A tryptophan on a beta strand is the landmark of this site on the molybdopterin synthase catalytic subunit from Gammaproteobacteria.

The target sequence: MHLTAEPLDLDALLAETEDETCGALVAFGGTVRLANAGKTVASMDYSAYGPLAARTMADIEAETLEAFDIRHCRMVHRTGRLVLGEVSVYIVVRGVHRAPAFAAAEHALEELKARVAVWKNETYSDGSQAYLEGTELARPERSRN

The starting design, a 63-residue minibinder: DNFSEEEQKILLEAAKEFYEIHDREGLKTAKEQNKVARELFKKYGINSAKAFFEAASKYEAQQ

A model of the two together, with the target as the first chain:
């Protein structure tokens, strides 16, 4: 499963990738954050080309497993309406050693951002909206005030 | 969905064209896919990206 309208379940991803041969676990989570472009974000709606996005995510997982010395790579993106603090995407990587696991997680994230078309509609606390293209994952906060 | 039968037909026609372009040109990136989608929104008079994505998902699931 790569896309779901339900809240993302990190515990399920960790259980699905549990592996006694692995000494490293890397998890990345993209969250809906308080501020964007000087406005307070109230909610965010994510839309994607369902089957196409899911196939692309599966391809990224397979390519990452092939390119890096890791044992597991899973990614799940949430669709629909999210509120402040909810997670829009998880990436979980497991490997024998930490260095390939970190590199693989970064690679999978960059490929997701480049290849999986996701549109998001931000609704602000004043009721205004903005449509944003692509996957914008957690970044340091930027304040205009 | 809340769309009329006519509106749903238009959305499915646009979705069909999106996948035809995707298959023909091998759209590999989100940027390329989104550029094509924006052109189709204009061509078909589509005002809701969410409605288009739902139609596109439905169209592909039927193939």
């Amino acid at each position: 499963m790569h896309l779901t309208a339900e809240p993302l379940d990190l515990d399920a991803l960790l259980a699905e990738t549990e592996d006694e041969t692995c000494g490293a676990l890397v998890a990345f989570g993209g969250t809906v954050r308080l501020a964007n472009a000087g406005k307070t974000v109230a909610s965010m709606d994510y839309s994607a080309y369902g089957p196409l996005a899911a196939r692309t995510m599966a391809d990224i997982e397979a390519e990452t497993l092939e390119a890096f010395d890791i044992r597991h790579c899973r990614m799940v993106h949430r669709t629909g309406r999210l509120v402040l603090g909810e997670v829009s995407v998880y990436i979980v990587v497991r490997g024998v050693h930490r260095a390939p696991a970190f590199a693989a997680a970064e690679h999978a994230l960059e490929e997701l951002k480049a290849r999986v078309a996701v549109w998001k509609n931000e609704t602000y606390s004043d009721g205004s909206q903005a449509y944003l293209e692509g996957t914008e994952l957690a970044r340091p906060e930027r304040s205009r005030n | 969905d809340n769309f009329s039968e006519e509106e749903q037909k238009i959305l499915l026609e646009a979705a069909k064209e999106f996948y035809e372009i995707h298959d023909r040109e091998g759209l590999k990136t989100a940027k390329e896919q989104n550029k094509v989608a924006r052109e189709l929104f204009k061509k078909y008079g589509i005002n809701s990206a969410k409605a288009f994505f739902e139609a596109a998902s439905k169209y592909e699931a039927q193939q």

That tryptophan, the target's Trp119, meets the binder's second and third helices. The first and third helices cover the target's Tyr49, in a loop, and Leu52, on a helix that also carries Arg55. All structures here are computed, and every verdict on binding is a prediction drawn from a modeled interface, with nothing measured. Each mutant is built on the best design so far, the incumbent.

F18L+K28W comes out behind the starting design in the prediction. The binder's Phe18, on helix 1, rests against the target's Tyr49, while its loop residue Lys28 only grazes the target's Arg115. Leucine gives up an aromatic partner for that tyrosine and tryptophan adds bulk, but the mutant has no reliable pose to show which matters.

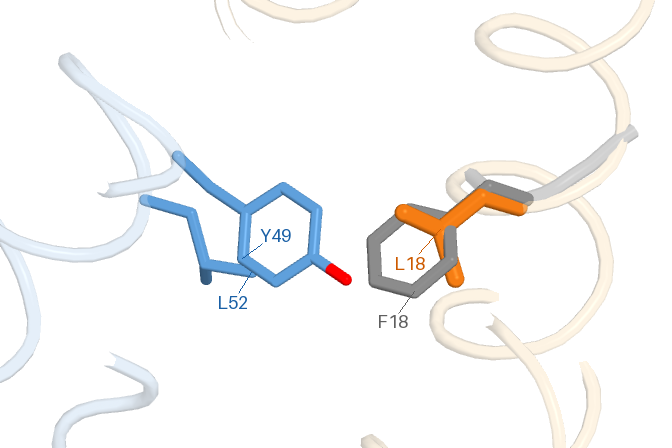
F18L overlaid on the earlier pose near Tyr49 and Leu52, with the old side chain gray, the new one orange and target residues blue. Each close-up shows one of several predicted models, with close polar atoms joined by dashes; only those that persist from model to model count as bonds in the text.

A30L+R38I also lands behind. On binder helix 2, Ala30 makes a backbone-to-backbone hydrogen bond with the target's Ala114, and Arg38 lies on the target's Trp119 while pairing with its Glu133. The mutant cannot be placed with confidence; leucine may crowd the close backbone approach, and isoleucine cannot form a salt bridge.

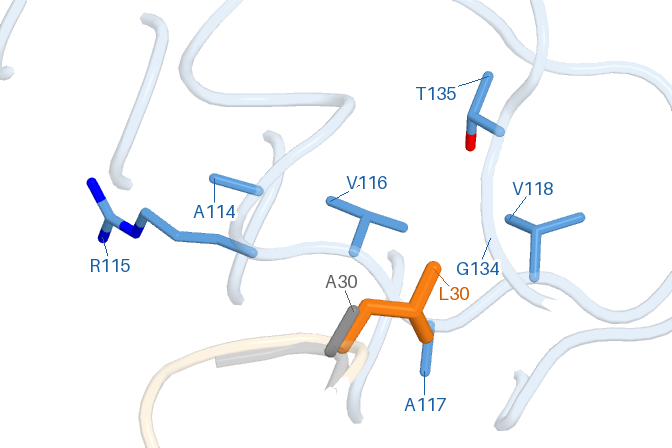
A30L overlaid on the earlier pose, near the target's Ala114, Arg115 and Ala117.

The prediction puts H22M+S57Y behind. The binder's His22 leans on the target's Leu52, and its Ser57, on helix 3, hydrogen-bonds to the backbone of the target's Gly50. Tyrosine holds its hydroxyl much farther out than serine, so it probably cannot keep that bond, though the new arrangement is uncertain.

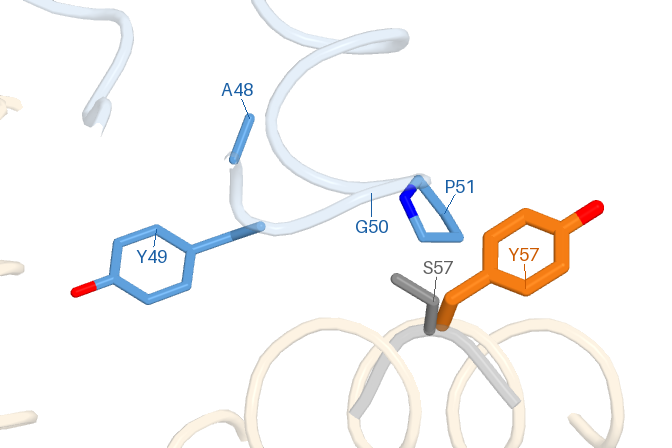
S57Y beside the target's Tyr49, Gly50 and Pro51.

F18L+A49G trails the incumbent and finds no convincing pose. Both changes trim side chains that touch target rings: binder Phe18 against Tyr49, and binder Ala49 against Trp119. Glycine may also loosen helix 3.

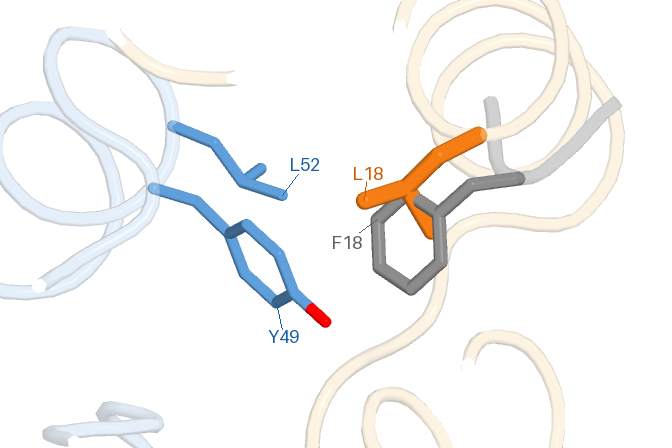
F18L with the target's Tyr49 and Leu52.

With F18Y+E60K, the design comes out behind. The binder's Phe18 gains a hydroxyl beside the target's Tyr49. Its Glu60 sits against the target's Pro51 and Leu52, accepting a backbone hydrogen bond from the latter and pairing with Arg55. Lysine would plausibly repel that arginine, but there is no dependable pose to confirm it.

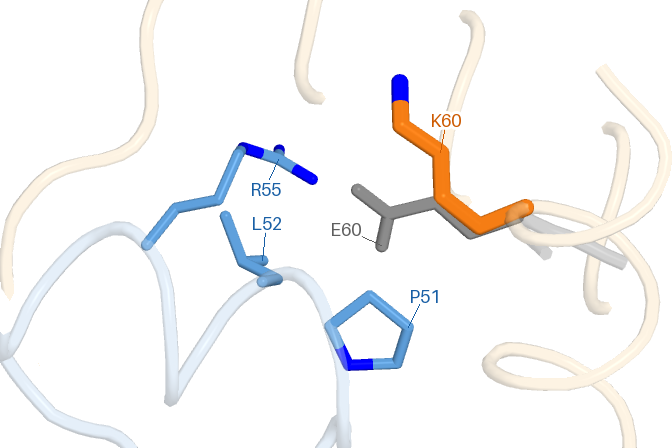
E60K overlaid on the earlier pose, near the target's Pro51, Leu52 and Arg55.

K28Q+N34W falls behind in the prediction. The binder's Lys28 has little contact to lose, whereas its Asn34 both touches and hydrogen-bonds to the target's Trp119. A bulky indole may not fit where that small amide does; the mutant's placement is unresolved.

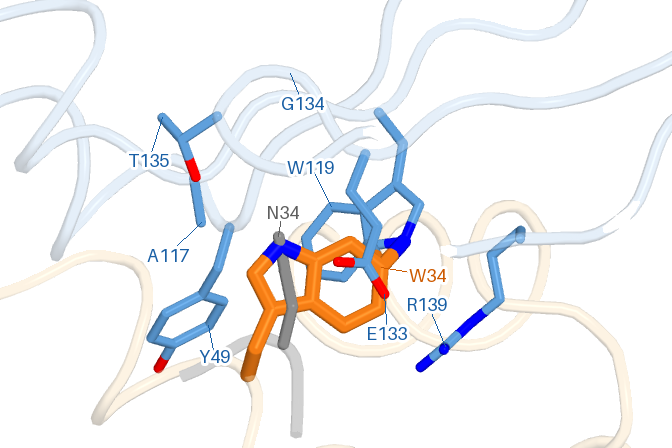
N34W among the target's Ala117, Trp119 and Glu133.

Y19W+R38F ranks behind as well, without a settled pose. It enlarges the binder's Tyr19, which touches the target's Leu52, and removes the charge of binder Arg38. Phenylalanine could in principle stack on the target's Trp119, but it cannot pair with Glu133.

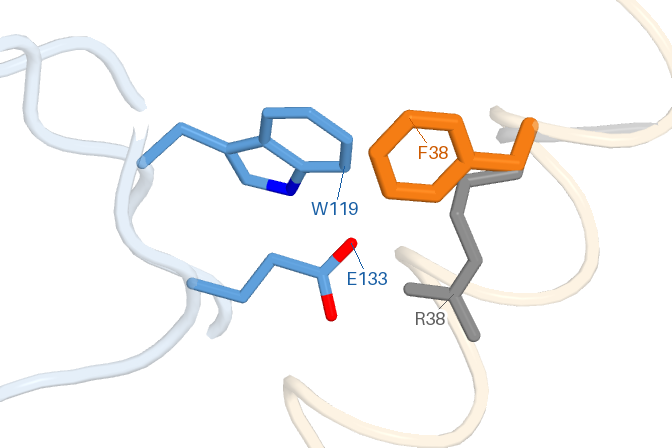
R38F overlaid on the earlier pose, beside the target's Trp119 and Glu133.

The prediction leaves F53Y+S57W behind the incumbent. The binder's Phe53 already presses on the target's Ser47, Ala48, Tyr49 and Trp119, and its Ser57 reaches the target backbone at Gly50. Enlarging both may overfill this face of helix 3, although the new contacts cannot be read reliably.

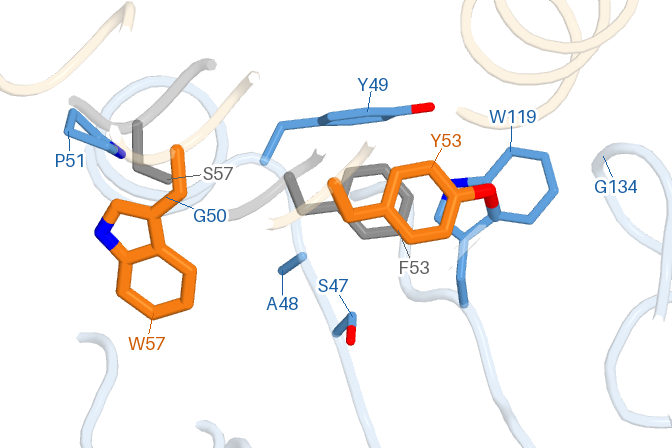
F53Y+S57W near the target's Ser47 to Pro51 and Trp119.

D23E+F53G comes out far ahead in the prediction and becomes the incumbent. The binder's Asp23 has no steady partner, but glutamate, one carbon longer, forms a salt bridge from helix 1 to the target's Arg55. Binder Gly53 gives up the phenylalanine's broad contact and just brushes the target's Ala48.

The interface also reorganizes. The binder's Ala15 gains a backbone hydrogen bond to the target's Tyr49, its Gln33 bonds to the target backbone at Arg115, and its Phe52 settles onto Trp119. Binder Asn34 and Phe41 stop packing against that tryptophan, and Ser57 loses its hydrogen bond. Removing the large ring may let the helices seat better, though neither change is tested alone.

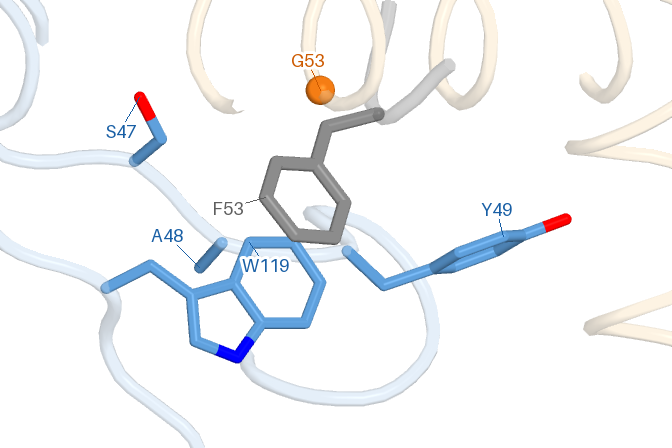
F53G facing the target's Ser47, Ala48, Tyr49 and Trp119.

E13A+E32A moves ahead of that design, and both changes are kept. Neither binder position, on helices 1 and 2 respectively, holds a steady target contact before or after, so the contacts do not explain the gain. Alanine's preference for helices or the reduced negative charge might contribute.

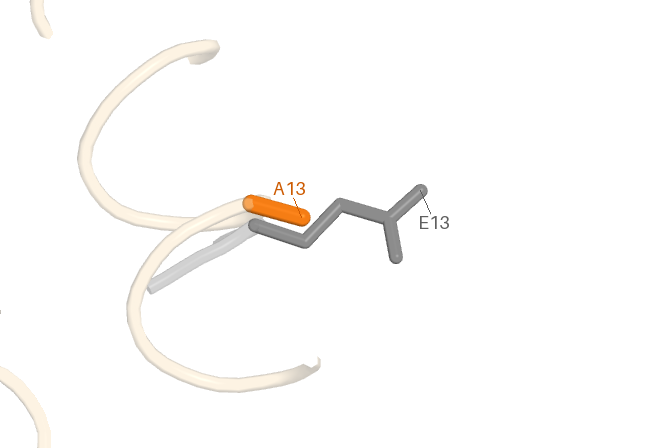
E13A, with no target residue close enough to draw.

A15D+F41M drops far behind in the prediction. The binder's Ala15 bonds through its backbone to the target's Tyr49, while its Phe41 now only skims the target's Tyr131. No trustworthy pose emerges, but putting a charged aspartate so close to the tyrosine could be costly.

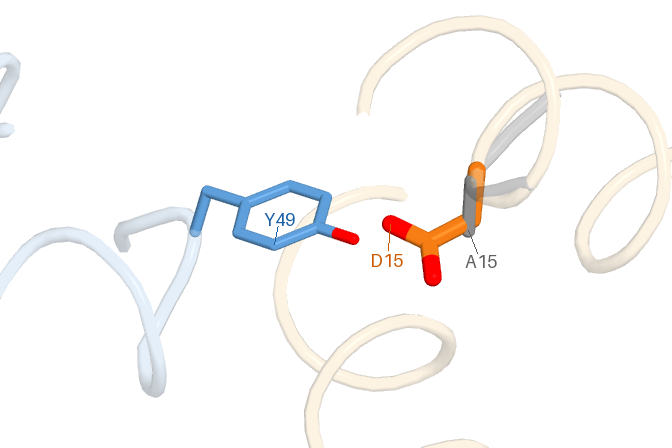
A15D overlaid on the earlier pose, next to the target's Tyr49.

For A30K+Q33R, the predicted result is far behind the incumbent. The binder's Ala30 and Gln33 fasten helix 2 to the target's main chain, the first at Ala114 and the second at Arg115 and Ala117. Long, positive side chains probably disturb this close fit, especially near a target arginine, and the mutant has no clear placement.

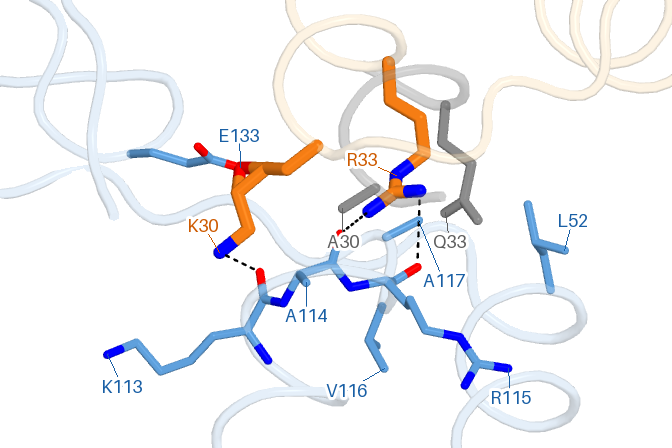
A30K+Q33R along the target's Lys113 to Ala117.

F18Y+H22N comes out far behind, its pose uncertain. In the incumbent, binder Phe18 spans the target's Tyr49 and Leu52, and binder His22 helps cover the same leucine. The smaller, polar asparagine may be a poor substitute for histidine's ring on that hydrophobic patch.

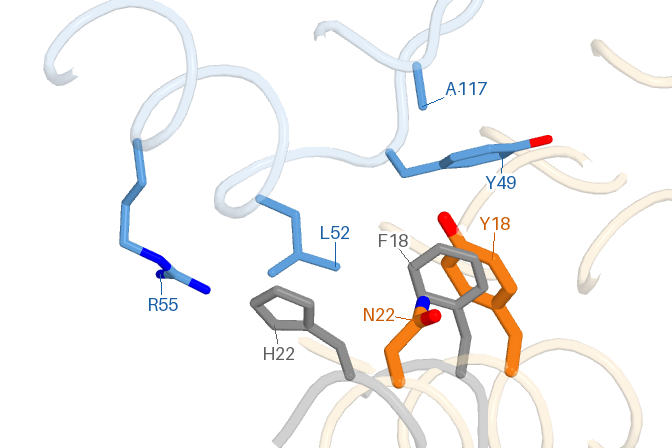
F18Y+H22N near the target's Tyr49, Leu52 and Arg55.

The prediction places F18Y+E60D ahead, making it the incumbent. The binder's Tyr18 keeps phenylalanine's contacts with the target's Tyr49 and Leu52. Shortening binder Glu60 to aspartate preserves contact with the target's Pro51 but gives up Tyr49 and the salt bridge to Arg55.

Elsewhere, binder Tyr19 regains the target's Leu52 as binder Gln33 leaves it, and the bridge from binder Glu23 to Arg55, which had lapsed, returns. Since F18Y also appears in two losing mutants, its partners there, E60K and H22N, look the likelier causes of those losses.

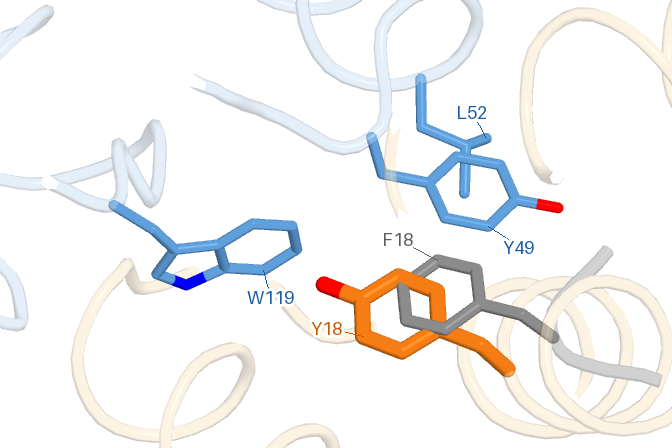
F18Y with the target's Tyr49, Leu52 and Trp119.

H22R+F41V ends up far behind and cannot be positioned reliably. Replacing binder His22 with arginine brings a long, charged chain to the target's Leu52, while valine shortens binder Phe41, which lightly touches the target's Tyr131. Losing the histidine's fit is one plausible cause, and poorer packing within the binder is another.

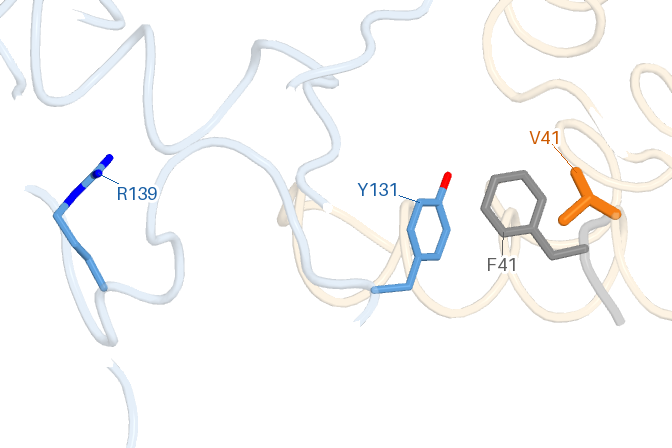
F41V near the target's Tyr131 and Arg139.

E23K+A56Y trails by a wide margin in the prediction. Lysine turns the attraction between binder Glu23 and the target's Arg55 into likely repulsion. Tyrosine adds a large ring where binder Ala56, on helix 3, already meets the target's Tyr49. Either could account for the lack of a well-defined pose.

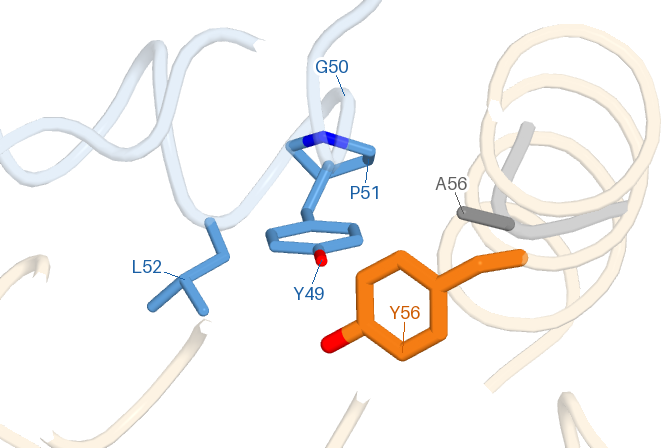
A56Y beside the target's Tyr49 to Leu52.

R38Q+A56L comes out far behind, with a shifted pose. Binder Gln38 touches the target's Thr135 in place of arginine's salt bridge to Glu133, and binder Leu56 still meets the target's Tyr49. The binder gains contacts from Ala30, Ser57 and Asp60 to the target's Arg115, Gly50 and Tyr49, respectively. But on binder helix 1, Ala15 loses its bond to Tyr49, and Tyr18 and Tyr19 leave Leu52. The added bulk at position 56 may lever that helix away.

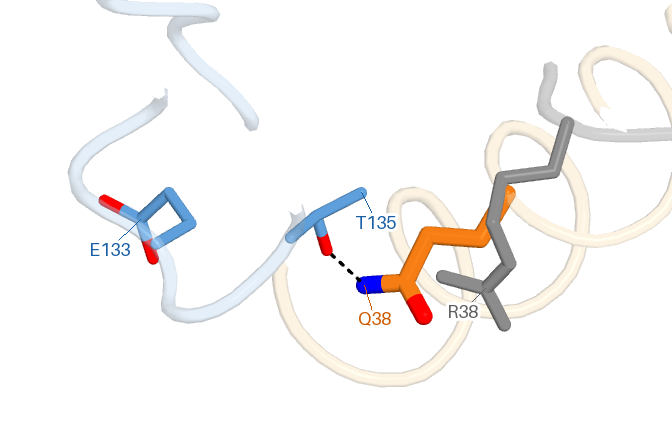
R38Q with the target's Glu133 and Thr135.

The best design overall carries E13A+F18Y+D23E+E32A+F53G+E60D. It comes out far ahead of the start in the prediction, with a confidently modeled interface.

Its sequence: DNFSEEEQKILLAAAKEYYEIHEREGLKTAKAQNKVARELFKKYGINSAKAFGEAASKYDAQQ

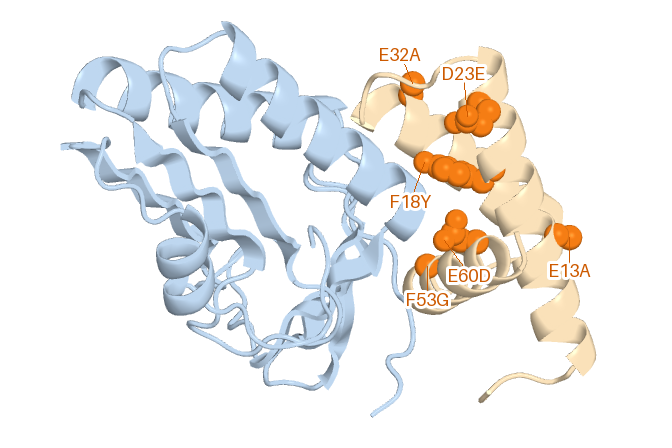
The final complex, with the target pale blue, the binder pale orange and side chains that differ from the start as orange spheres.

Against this target, the predictions favor a binder that covers the hydrophobic residues with rings and stays small where its helices come close. Binder Tyr18, Tyr19 and His22 cover the target's Leu52, while binder Phe52 spans the target's Tyr49 and Trp119. Alanines at binder positions 15 and 56 sit by that tyrosine, and those at 37 and 49 by the tryptophan. On helix 3, glycine is favored at 53, and a short Asp60 meets the target's Pro51.

The favored polar contacts run from binder Ala30 and Gln33 to the target backbone between Ala114 and Ala117, and from binder Asn34 to Trp119. An acid at binder position 23 complements the target's Arg55, and an arginine at 38 its Glu133.

Because the changes come in pairs, lessons about single positions are inferences. With that caution, the predictions argue against bulk at binder positions 30, 34, 56 and 57, an acid at 15, positive charge at 23, 33 or 60, losing the ring at 18, and replacing His22 or Arg38.